# Tuning a minibinder against an arginine-rich surface

An arginine-rich surface poses a chemical puzzle. Each arginine ends in a positive charge that can pair with an acid, but its long stem and flat tip can also rest against nonpolar groups. Which partner should a binder offer where?

Our target, a DUF6891 domain-containing protein from Phycisphaerales, has just such a site, and our starting point is a helical minibinder of 69 residues. Every structure and binding effect described here is computed rather than measured.

Target: MTKDHTTMTTPTTNTTPRSTPRMTPDEVRDAIRAAFRNLRGRGYFCRMNFTCCSTCAWYEVPEGRAGKVVFYHRQDAQHLAEDGCCMLGWSGDGQEICEALREAGLKVEWNGSSDTRIQVASH

Starting binder: SEDDEDDEMVNEISRYARKYKRQKQQGQQGQQQQQQQQQMKAMIRLLLQLNLFDDFDPEEQEIIEEILA

Co-folded model of the target and the binder:
């Protein structure tokens, strides 16, 4: 994604104005928390700073809940604090998860594949 | 950071609540669980002061309320 001039860059030709303020890492974290609250109401097991890595996180998901999960682990939280972006491990309905994340004000990048994580960041 | 510590507390309480429910459904109670339960109650009360109760799903919220009763 290039961003120098007003050519075919997404911010200049899309719905979001260029002057929209960027979110701080704390604001991104708070938006994730709000989206997770929404998703918990839809039956998702949602956790922030959930264990040290993806392998341990999936092992710790409660029995019977693995079909509807969203989390980030502590290494992801470090990227969130440093860069304002975060990868999410997930299962369930990827479109539903992305919708909840966007409703909370996050920029969401996902290629539509169940085999890839979902990225959130400041818009 | 403080937010990371809050998240760790939520995760620890979640694990305890689910263990408590599983043990109750199996009819198993340990005598030494009383001390662990008192420590966990103190942590849950701190979590309530921090307004973090909404970080639990509805099932976990019901279990936490049962533990505090």

Each trial makes one or more swaps in the best binder design so far and is judged against that design.

## Trial 1: Asp4Asn/Val10Leu

Problem: In the binder's first helix, Asp4 hydrogen-bonds to target Asn49, and Val10 grazes target Arg47. Could Asp4Asn/Val10Leu weaken the predicted interaction?

Solution: Yes, it likely weakens it. The variant cannot be placed reliably on the target, so neither swap can be singled out.

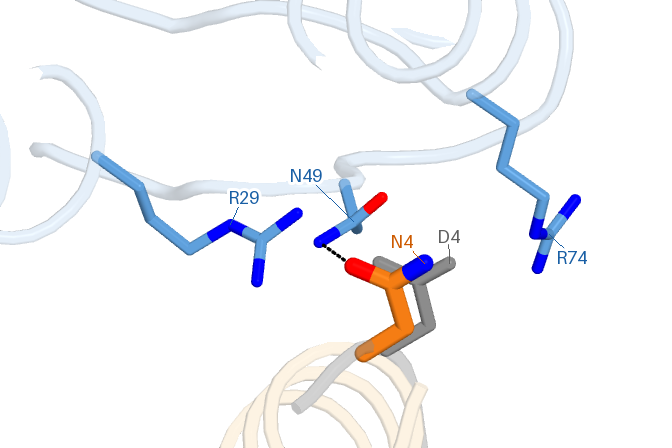
Asp4Asn near target Arg29, Asn49 and Arg74, with the old side chain gray, the new one orange and target residues blue. In every panel, a dashed line is a polar contact in that particular model; the discussion ignores those that don't recur across predictions.

## Trial 2: Asp4Ser/Glu8Tyr/Asp57Ile

Problem: Binder Asp4 bonds to target Asn49, while binder Glu8 and loop residue Asp57 form salt bridges with target Arg74 and Arg65. Is weaker binding predicted after these swaps?

Solution: No, comparable binding is predicted. Ser4 and Tyr8 only brush their old partners, but Ile57 rests against target Phe45, Pro62 and Arg65. New packing may offset the lost polar bonds.

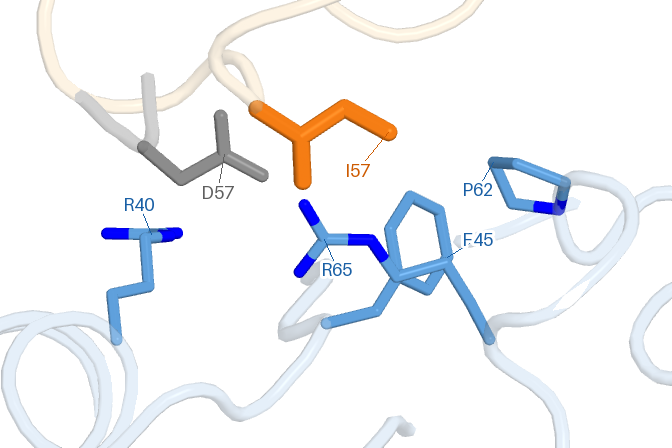
Asp57Ile with target Arg40, Phe45, Pro62 and Arg65.

## Trial 3: Asn51Gln

Problem: Asn51, in the binder's loop, has no lasting target contact. Does Asn51Gln lose or gain predicted affinity?

Solution: Neither. The longer amide just skims target Arg33 and Arg37, apparently too lightly to matter.

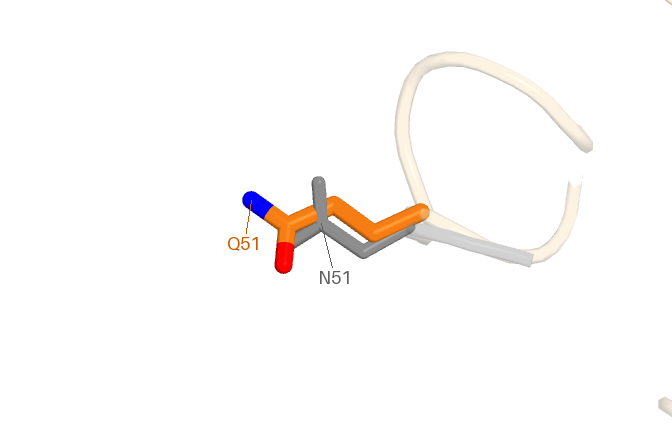
Asn51Gln, with no target residue close enough to draw.

## Trial 4: Asp54Ala

Problem: Binder loop residue Asp54 sits at the fringe of target Arg37 and Arg40. Could Asp54Ala weaken the modelled interaction?

Solution: Unlikely; it should stay similar. Ala54 nestles against Arg37, and the acid seems to have contributed little.

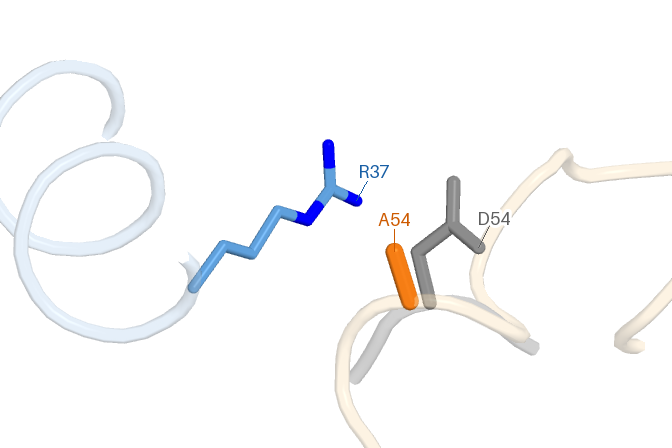
Asp54Ala beside target Arg37.

## Trial 5: Asp3Tyr/Arg18Met

Problem: Binder Asp3 pairs with target Arg29 but lies near the negative target Asp26. Binder Arg18 leans on target Pro62, near the positive Arg65. Is Asp3Tyr/Arg18Met expected to bind less well?

Solution: No, similar binding is expected. Tyr3 and Met18 keep the packing on Arg29 and Pro62. Relieving two repulsions may roughly balance giving up the Arg29 salt bridge.

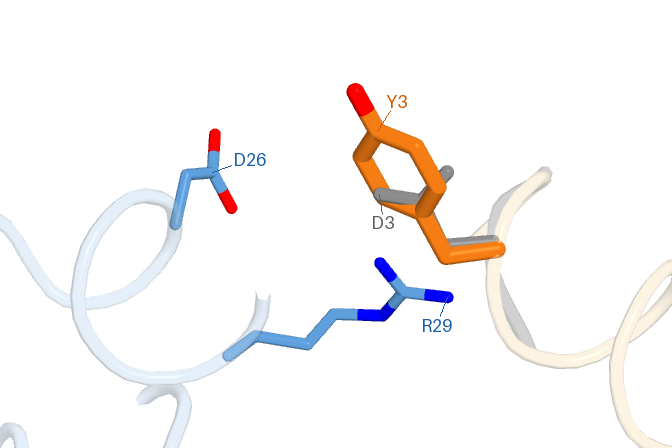
Asp3Tyr with target Asp26 and Arg29.

## Trial 6: Asp3Gln/Asp57Met

Problem: Binder Asp3 and Asp57 form salt bridges with target Arg29 and Arg65. Does neutralizing both with Asp3Gln/Asp57Met lose or gain predicted affinity?

Solution: It gains, and both swaps carry forward. Gln3 still lies against Arg29, with no charge to repel target Asp26. Met57 spreads over target Arg40, Tyr44, Phe45 and Arg65, while binder Glu59 takes over the Arg65 salt bridge. A flexible nonpolar chain plausibly suits this aromatic patch, though neither swap is tested alone.

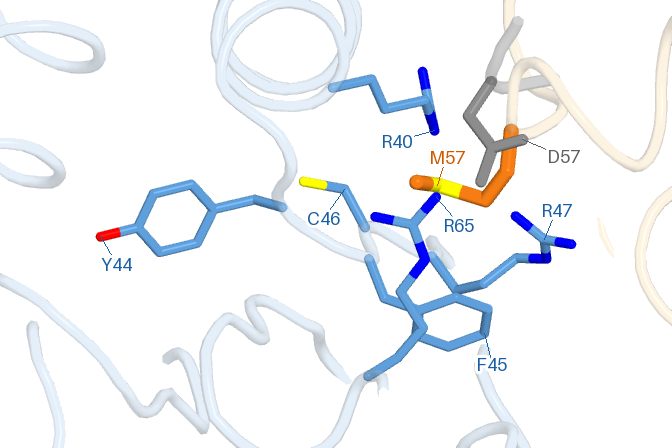
Asp57Met among target Arg40, Tyr44, Phe45 and Arg65.

## Trial 7: Asp55Leu/Phe56His

Problem: In the binder's loop, Asp55 forms salt bridges with target Arg33, Arg37 and Arg40, and its backbone bonds to Arg40 and Arg47. Neighboring Phe56 hardly reaches those last two. Could Asp55Leu/Phe56His weaken the predicted interaction?

Solution: Yes, it likely weakens it greatly, and no dependable pose emerges. Removing an acid from an arginine cluster is the obvious suspect, but Phe56His may share the blame.

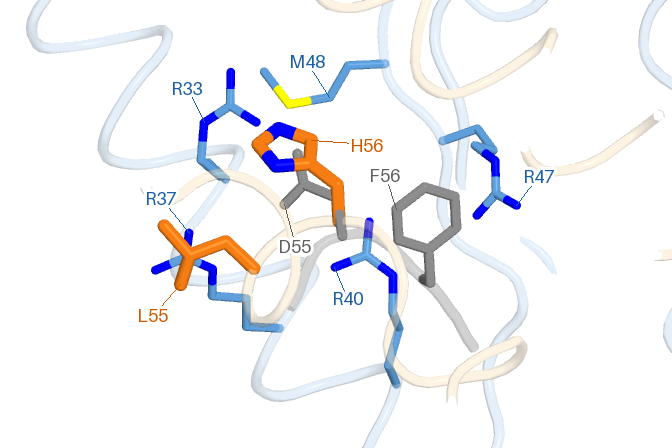
Asp55Leu/Phe56His laid onto the earlier design's pose, with target Arg33, Arg37, Arg40 and Arg47.

## Trial 8: Arg18Trp

Problem: Arg18, on the binder's first helix, now forms a salt bridge with target Glu60. Is the Arg18Trp variant predicted to bind less well?

Solution: No; much better binding is predicted, and the swap is kept. Trp18 lies against target Pro62 and Arg65, and the binder's own Glu60 settles onto target Phe45. Tryptophan's broad ring system probably covers both proline and arginine in a way the earlier methionine could not.

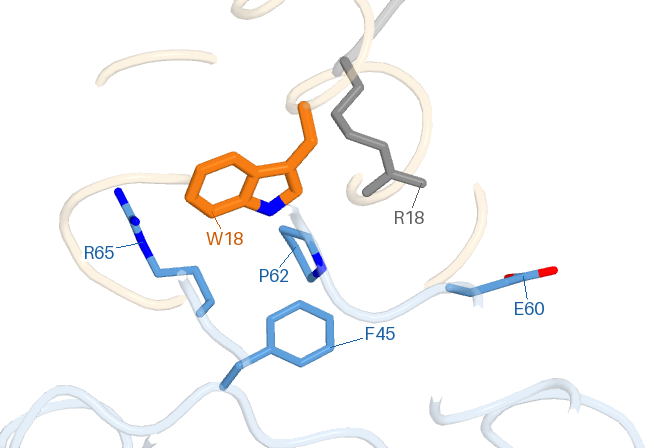
Arg18Trp with target Phe45, Glu60, Pro62 and Arg65.

## Trial 9: Asp4Thr/Glu60Asp

Problem: Binder Asp4 bonds to target Asn49. Binder Glu60, in the third helix, rests on target Phe45 and pairs with target Arg47. Does Asp4Thr/Glu60Asp lose or gain predicted affinity?

Solution: It loses a great deal, and its placement is uncertain. Aspartate keeps the charge but may be too short for glutamate's contacts. Thr4 could also contribute.

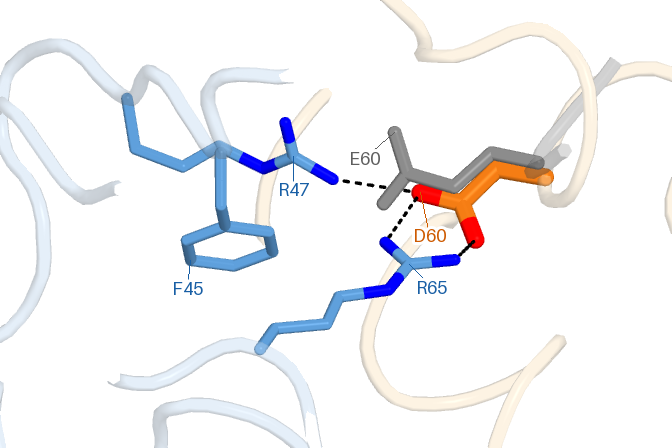
Binder Glu60Asp with target Phe45, Arg47 and Arg65.

## Trial 10: Gln3Asn/Phe56His/Met57Lys

Problem: Binder Gln3 hydrogen-bonds to target Arg29, binder Phe56 makes only glancing contact, and binder Met57 covers target Arg40, Gly43 and Phe45. Could these three swaps weaken the modelled interaction?

Solution: Yes, likely by a wide margin, with no trustworthy pose. Lys57 would bring positive charge to a positive surface, although Phe56His also appeared in an earlier large loss.

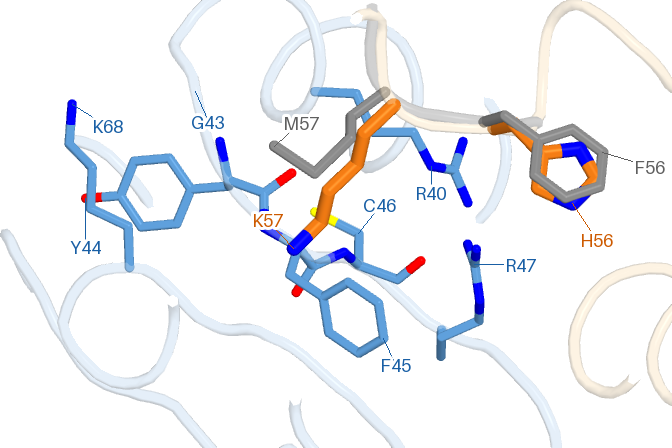
Met57Lys/Phe56His laid onto the earlier design's pose, near target Arg40, Tyr44, Phe45 and Arg47.

## Trial 11: Ser14Tyr/Trp18Phe/Glu60Ser

Problem: Binder Ser14 and Glu60 both engage target Arg47, and binder Trp18 covers target Pro62 and Arg65. Is weaker binding expected from Ser14Tyr/Trp18Phe/Glu60Ser?

Solution: Yes, far weaker binding is expected, and the variant finds no convincing position. Crowding at 14, a smaller ring at 18 and a missing acid at 60 are all possible causes.

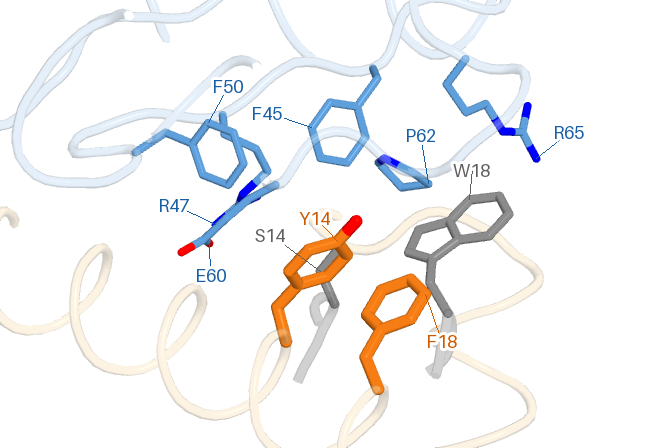
Ser14Tyr/Trp18Phe with target Phe45, Arg47, Phe50, Glu60, Pro62 and Arg65.

## Trial 12: Lys21Leu

Problem: Lys21, on the binder's first helix, sits near the like charge of target Arg65. Does Lys21Leu lose or gain predicted affinity?

Solution: Neither. Leu21 makes no persistent contact, and the repulsion it removes was probably mild.

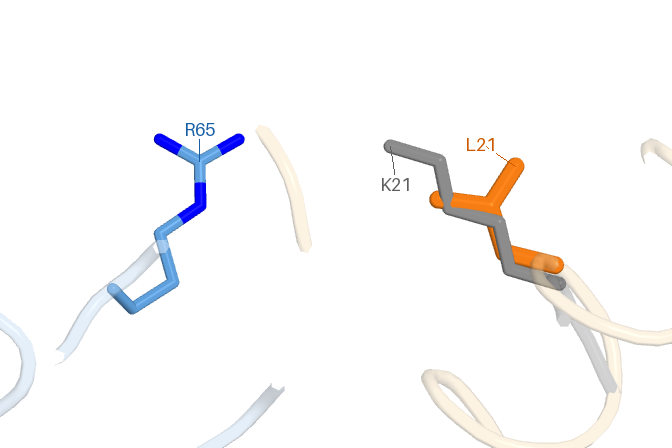
Lys21Leu near target Arg65.

## Trial 13: Asp6Leu/Val10Leu/Leu52Phe

Problem: Binder Asp6 has no regular target partner, while binder Val10 and Leu52 graze target Arg47 and Arg33, respectively. Could these swaps weaken the predicted interaction?

Solution: Unlikely; they should strengthen it, and all three carry forward. Leu6 and Phe52 make no stable target contact, and Leu10 only skims Arg33 and Arg47. Binder Asp7 gains a salt bridge with Arg33, but binder Ser14 and Glu60 lose their bonds to Arg47. The contacts do not clearly explain the gain.

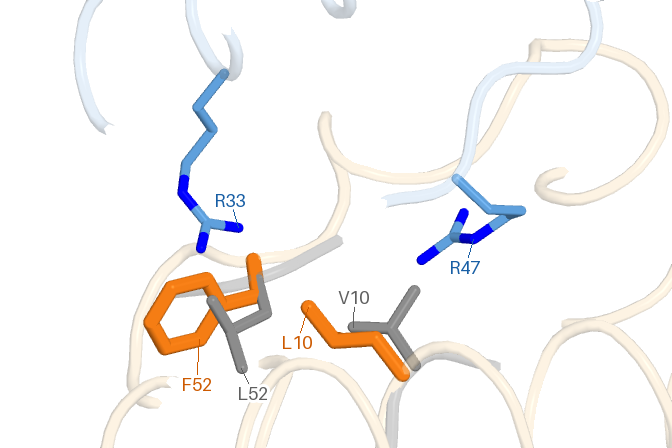
Val10Leu/Leu52Phe with target Arg33 and Arg47.

## Trial 14: Asp7Leu/Glu8Gln/Phe56Met

Problem: Binder Asp7 pairs with target Arg33, hydrogen-bonds to Asn49 and rests on Met48. Binder Glu8 pairs with target Arg74, and binder Phe56 remains peripheral. Is this variant expected to bind less well?

Solution: Yes, much weaker binding is expected. Leu7 keeps the packing but loses both polar bonds, Gln8 scarcely reaches Arg74, and Met56 only brushes target Arg40. Since Glu8 was replaced without a net loss in trial 2, Asp7Leu is the stronger suspect, though it is not isolated.

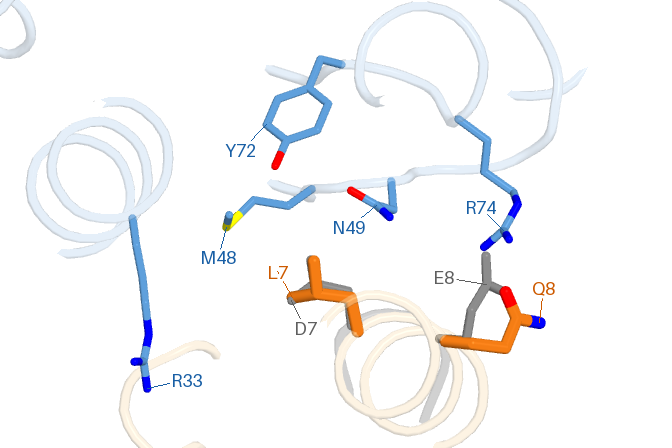
Asp7Leu/Glu8Gln with target Arg33, Met48, Asn49, Tyr72 and Arg74.

## Trial 15: Glu8Arg/Arg15Phe/Glu60Asp

Problem: Binder Glu8 pairs with target Arg74, binder Arg15 pairs with target Glu60, and the binder's own Glu60 lies on target Phe45. Does swapping all three lose or gain predicted affinity?

Solution: It loses heavily, leaving no credible pose. Two salt bridges are removed, Arg8 would face another arginine, and binder residue 60 is shortened again. Any of these could contribute.

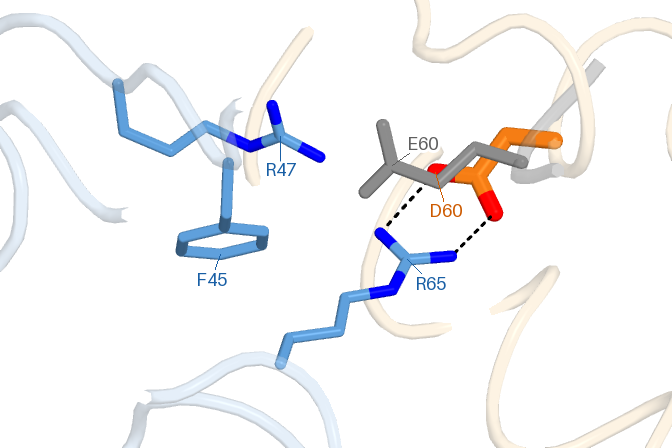
Binder Glu60Asp near target Phe45, Arg47 and Arg65.

## Trial 16: Gln37Lys/Gln39Met/Phe52Leu

Problem: Gln37 and Gln39, in the binder's second helix, and Phe52, in its loop, have no consistent target contact. Could these swaps weaken the modelled interaction?

Solution: Unlikely; it should stay similar. The replacements do not engage the target either. Restoring Leu52 without apparent cost suggests that Phe52 did not drive the gain in trial 13.

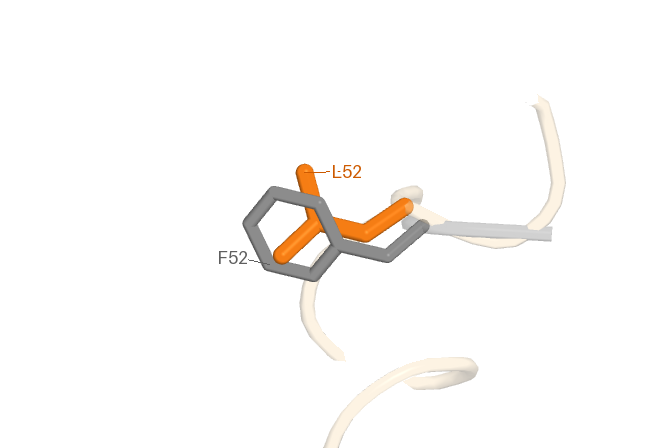
Phe52Leu, with no target residue near enough to show.

## Trial 17: Asp4Thr/Trp18Tyr

Problem: Binder Asp4 bonds to target Asn49, and binder Trp18 spans target Pro62 and Arg65. Is Asp4Thr/Trp18Tyr predicted to bind less well?

Solution: Yes, weaker binding is predicted. Thr4 loses the hydrogen bond, Tyr18 keeps Pro62 but not Arg65, and binder Glu60 leaves target Phe45. The smaller ring may cover too little, though Thr4 complicates the comparison.

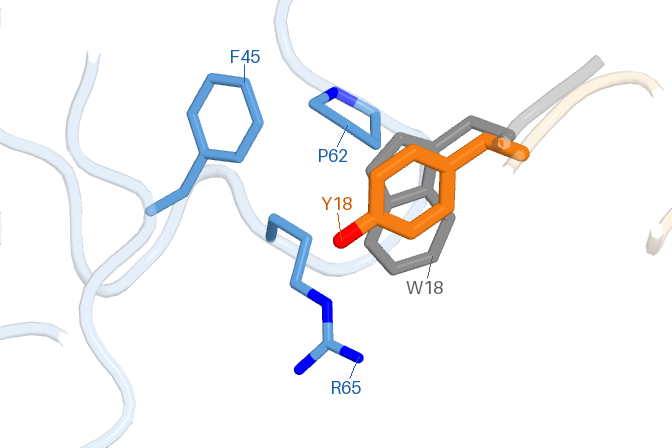
Trp18Tyr with target Phe45, Pro62 and Arg65.

## Trial 18: Trp18Leu

Problem: Binder Trp18 rests on target Pro62 and Arg65. Does Trp18Leu lose or gain predicted affinity?

Solution: It loses substantially. Leu18 reaches only Pro62, and binder Glu60 again leaves target Phe45. Binder Ser14 and Glu60 regain their bonds to target Arg47, but that does not compensate. This single swap suggests that position 18 needs a broad aromatic face, beyond mere greasiness.

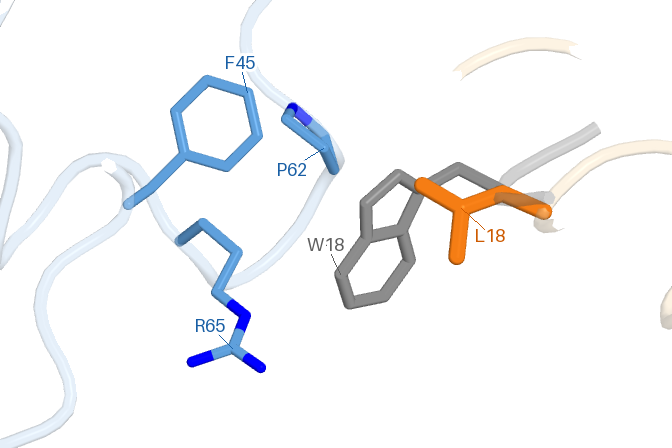
Trp18Leu with target Phe45, Pro62 and Arg65.

## The best design

The best design overall comes from trial 13 and carries Asp3Gln/Asp6Leu/Val10Leu/Arg18Trp/Leu52Phe/Asp57Met. It is predicted to bind far better than the starting design, with a confidently modelled interface.

Final binder: SEQDELDEMLNEISRYAWKYKRQKQQGQQGQQQQQQQQQMKAMIRLLLQLNFFDDFMPEEQEIIEEILA

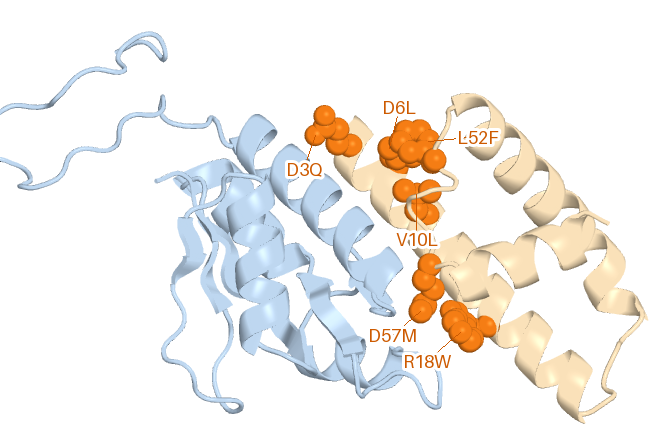
The whole final complex, with the target pale blue, the binder pale orange and side chains that differ from the start as orange spheres.

## What this target wants

The predictions favor two well-placed nonpolar side chains on the binder. The clearest is tryptophan at 18, across target Pro62 and Arg65. Methionine at 57, against target Arg40 and Phe45, also looks useful, having arrived together with a neutral glutamine at 3.

Around these, they favor keeping the binder's polar anchors: Asp7 by target Arg33 and Asn49, Asp55 by target Arg33 and Arg40, and a full-length Glu60 on target Phe45. That evidence comes from combined swaps. Binder Asn11, never varied, hydrogen-bonds to target Arg47 and the backbone of Met48 and Asn49. Binder Asp4, Glu8, Arg15 and Glu59 add further polar contacts, while positions 21, 37, 39, 51, 52 and 54 tolerate the swaps tried.

The predictions argue against shrinking binder residues 18 or 60, stripping the acids from 7 or 55 and, more tentatively, placing positive charge at 8 or 57, next to the target's arginines.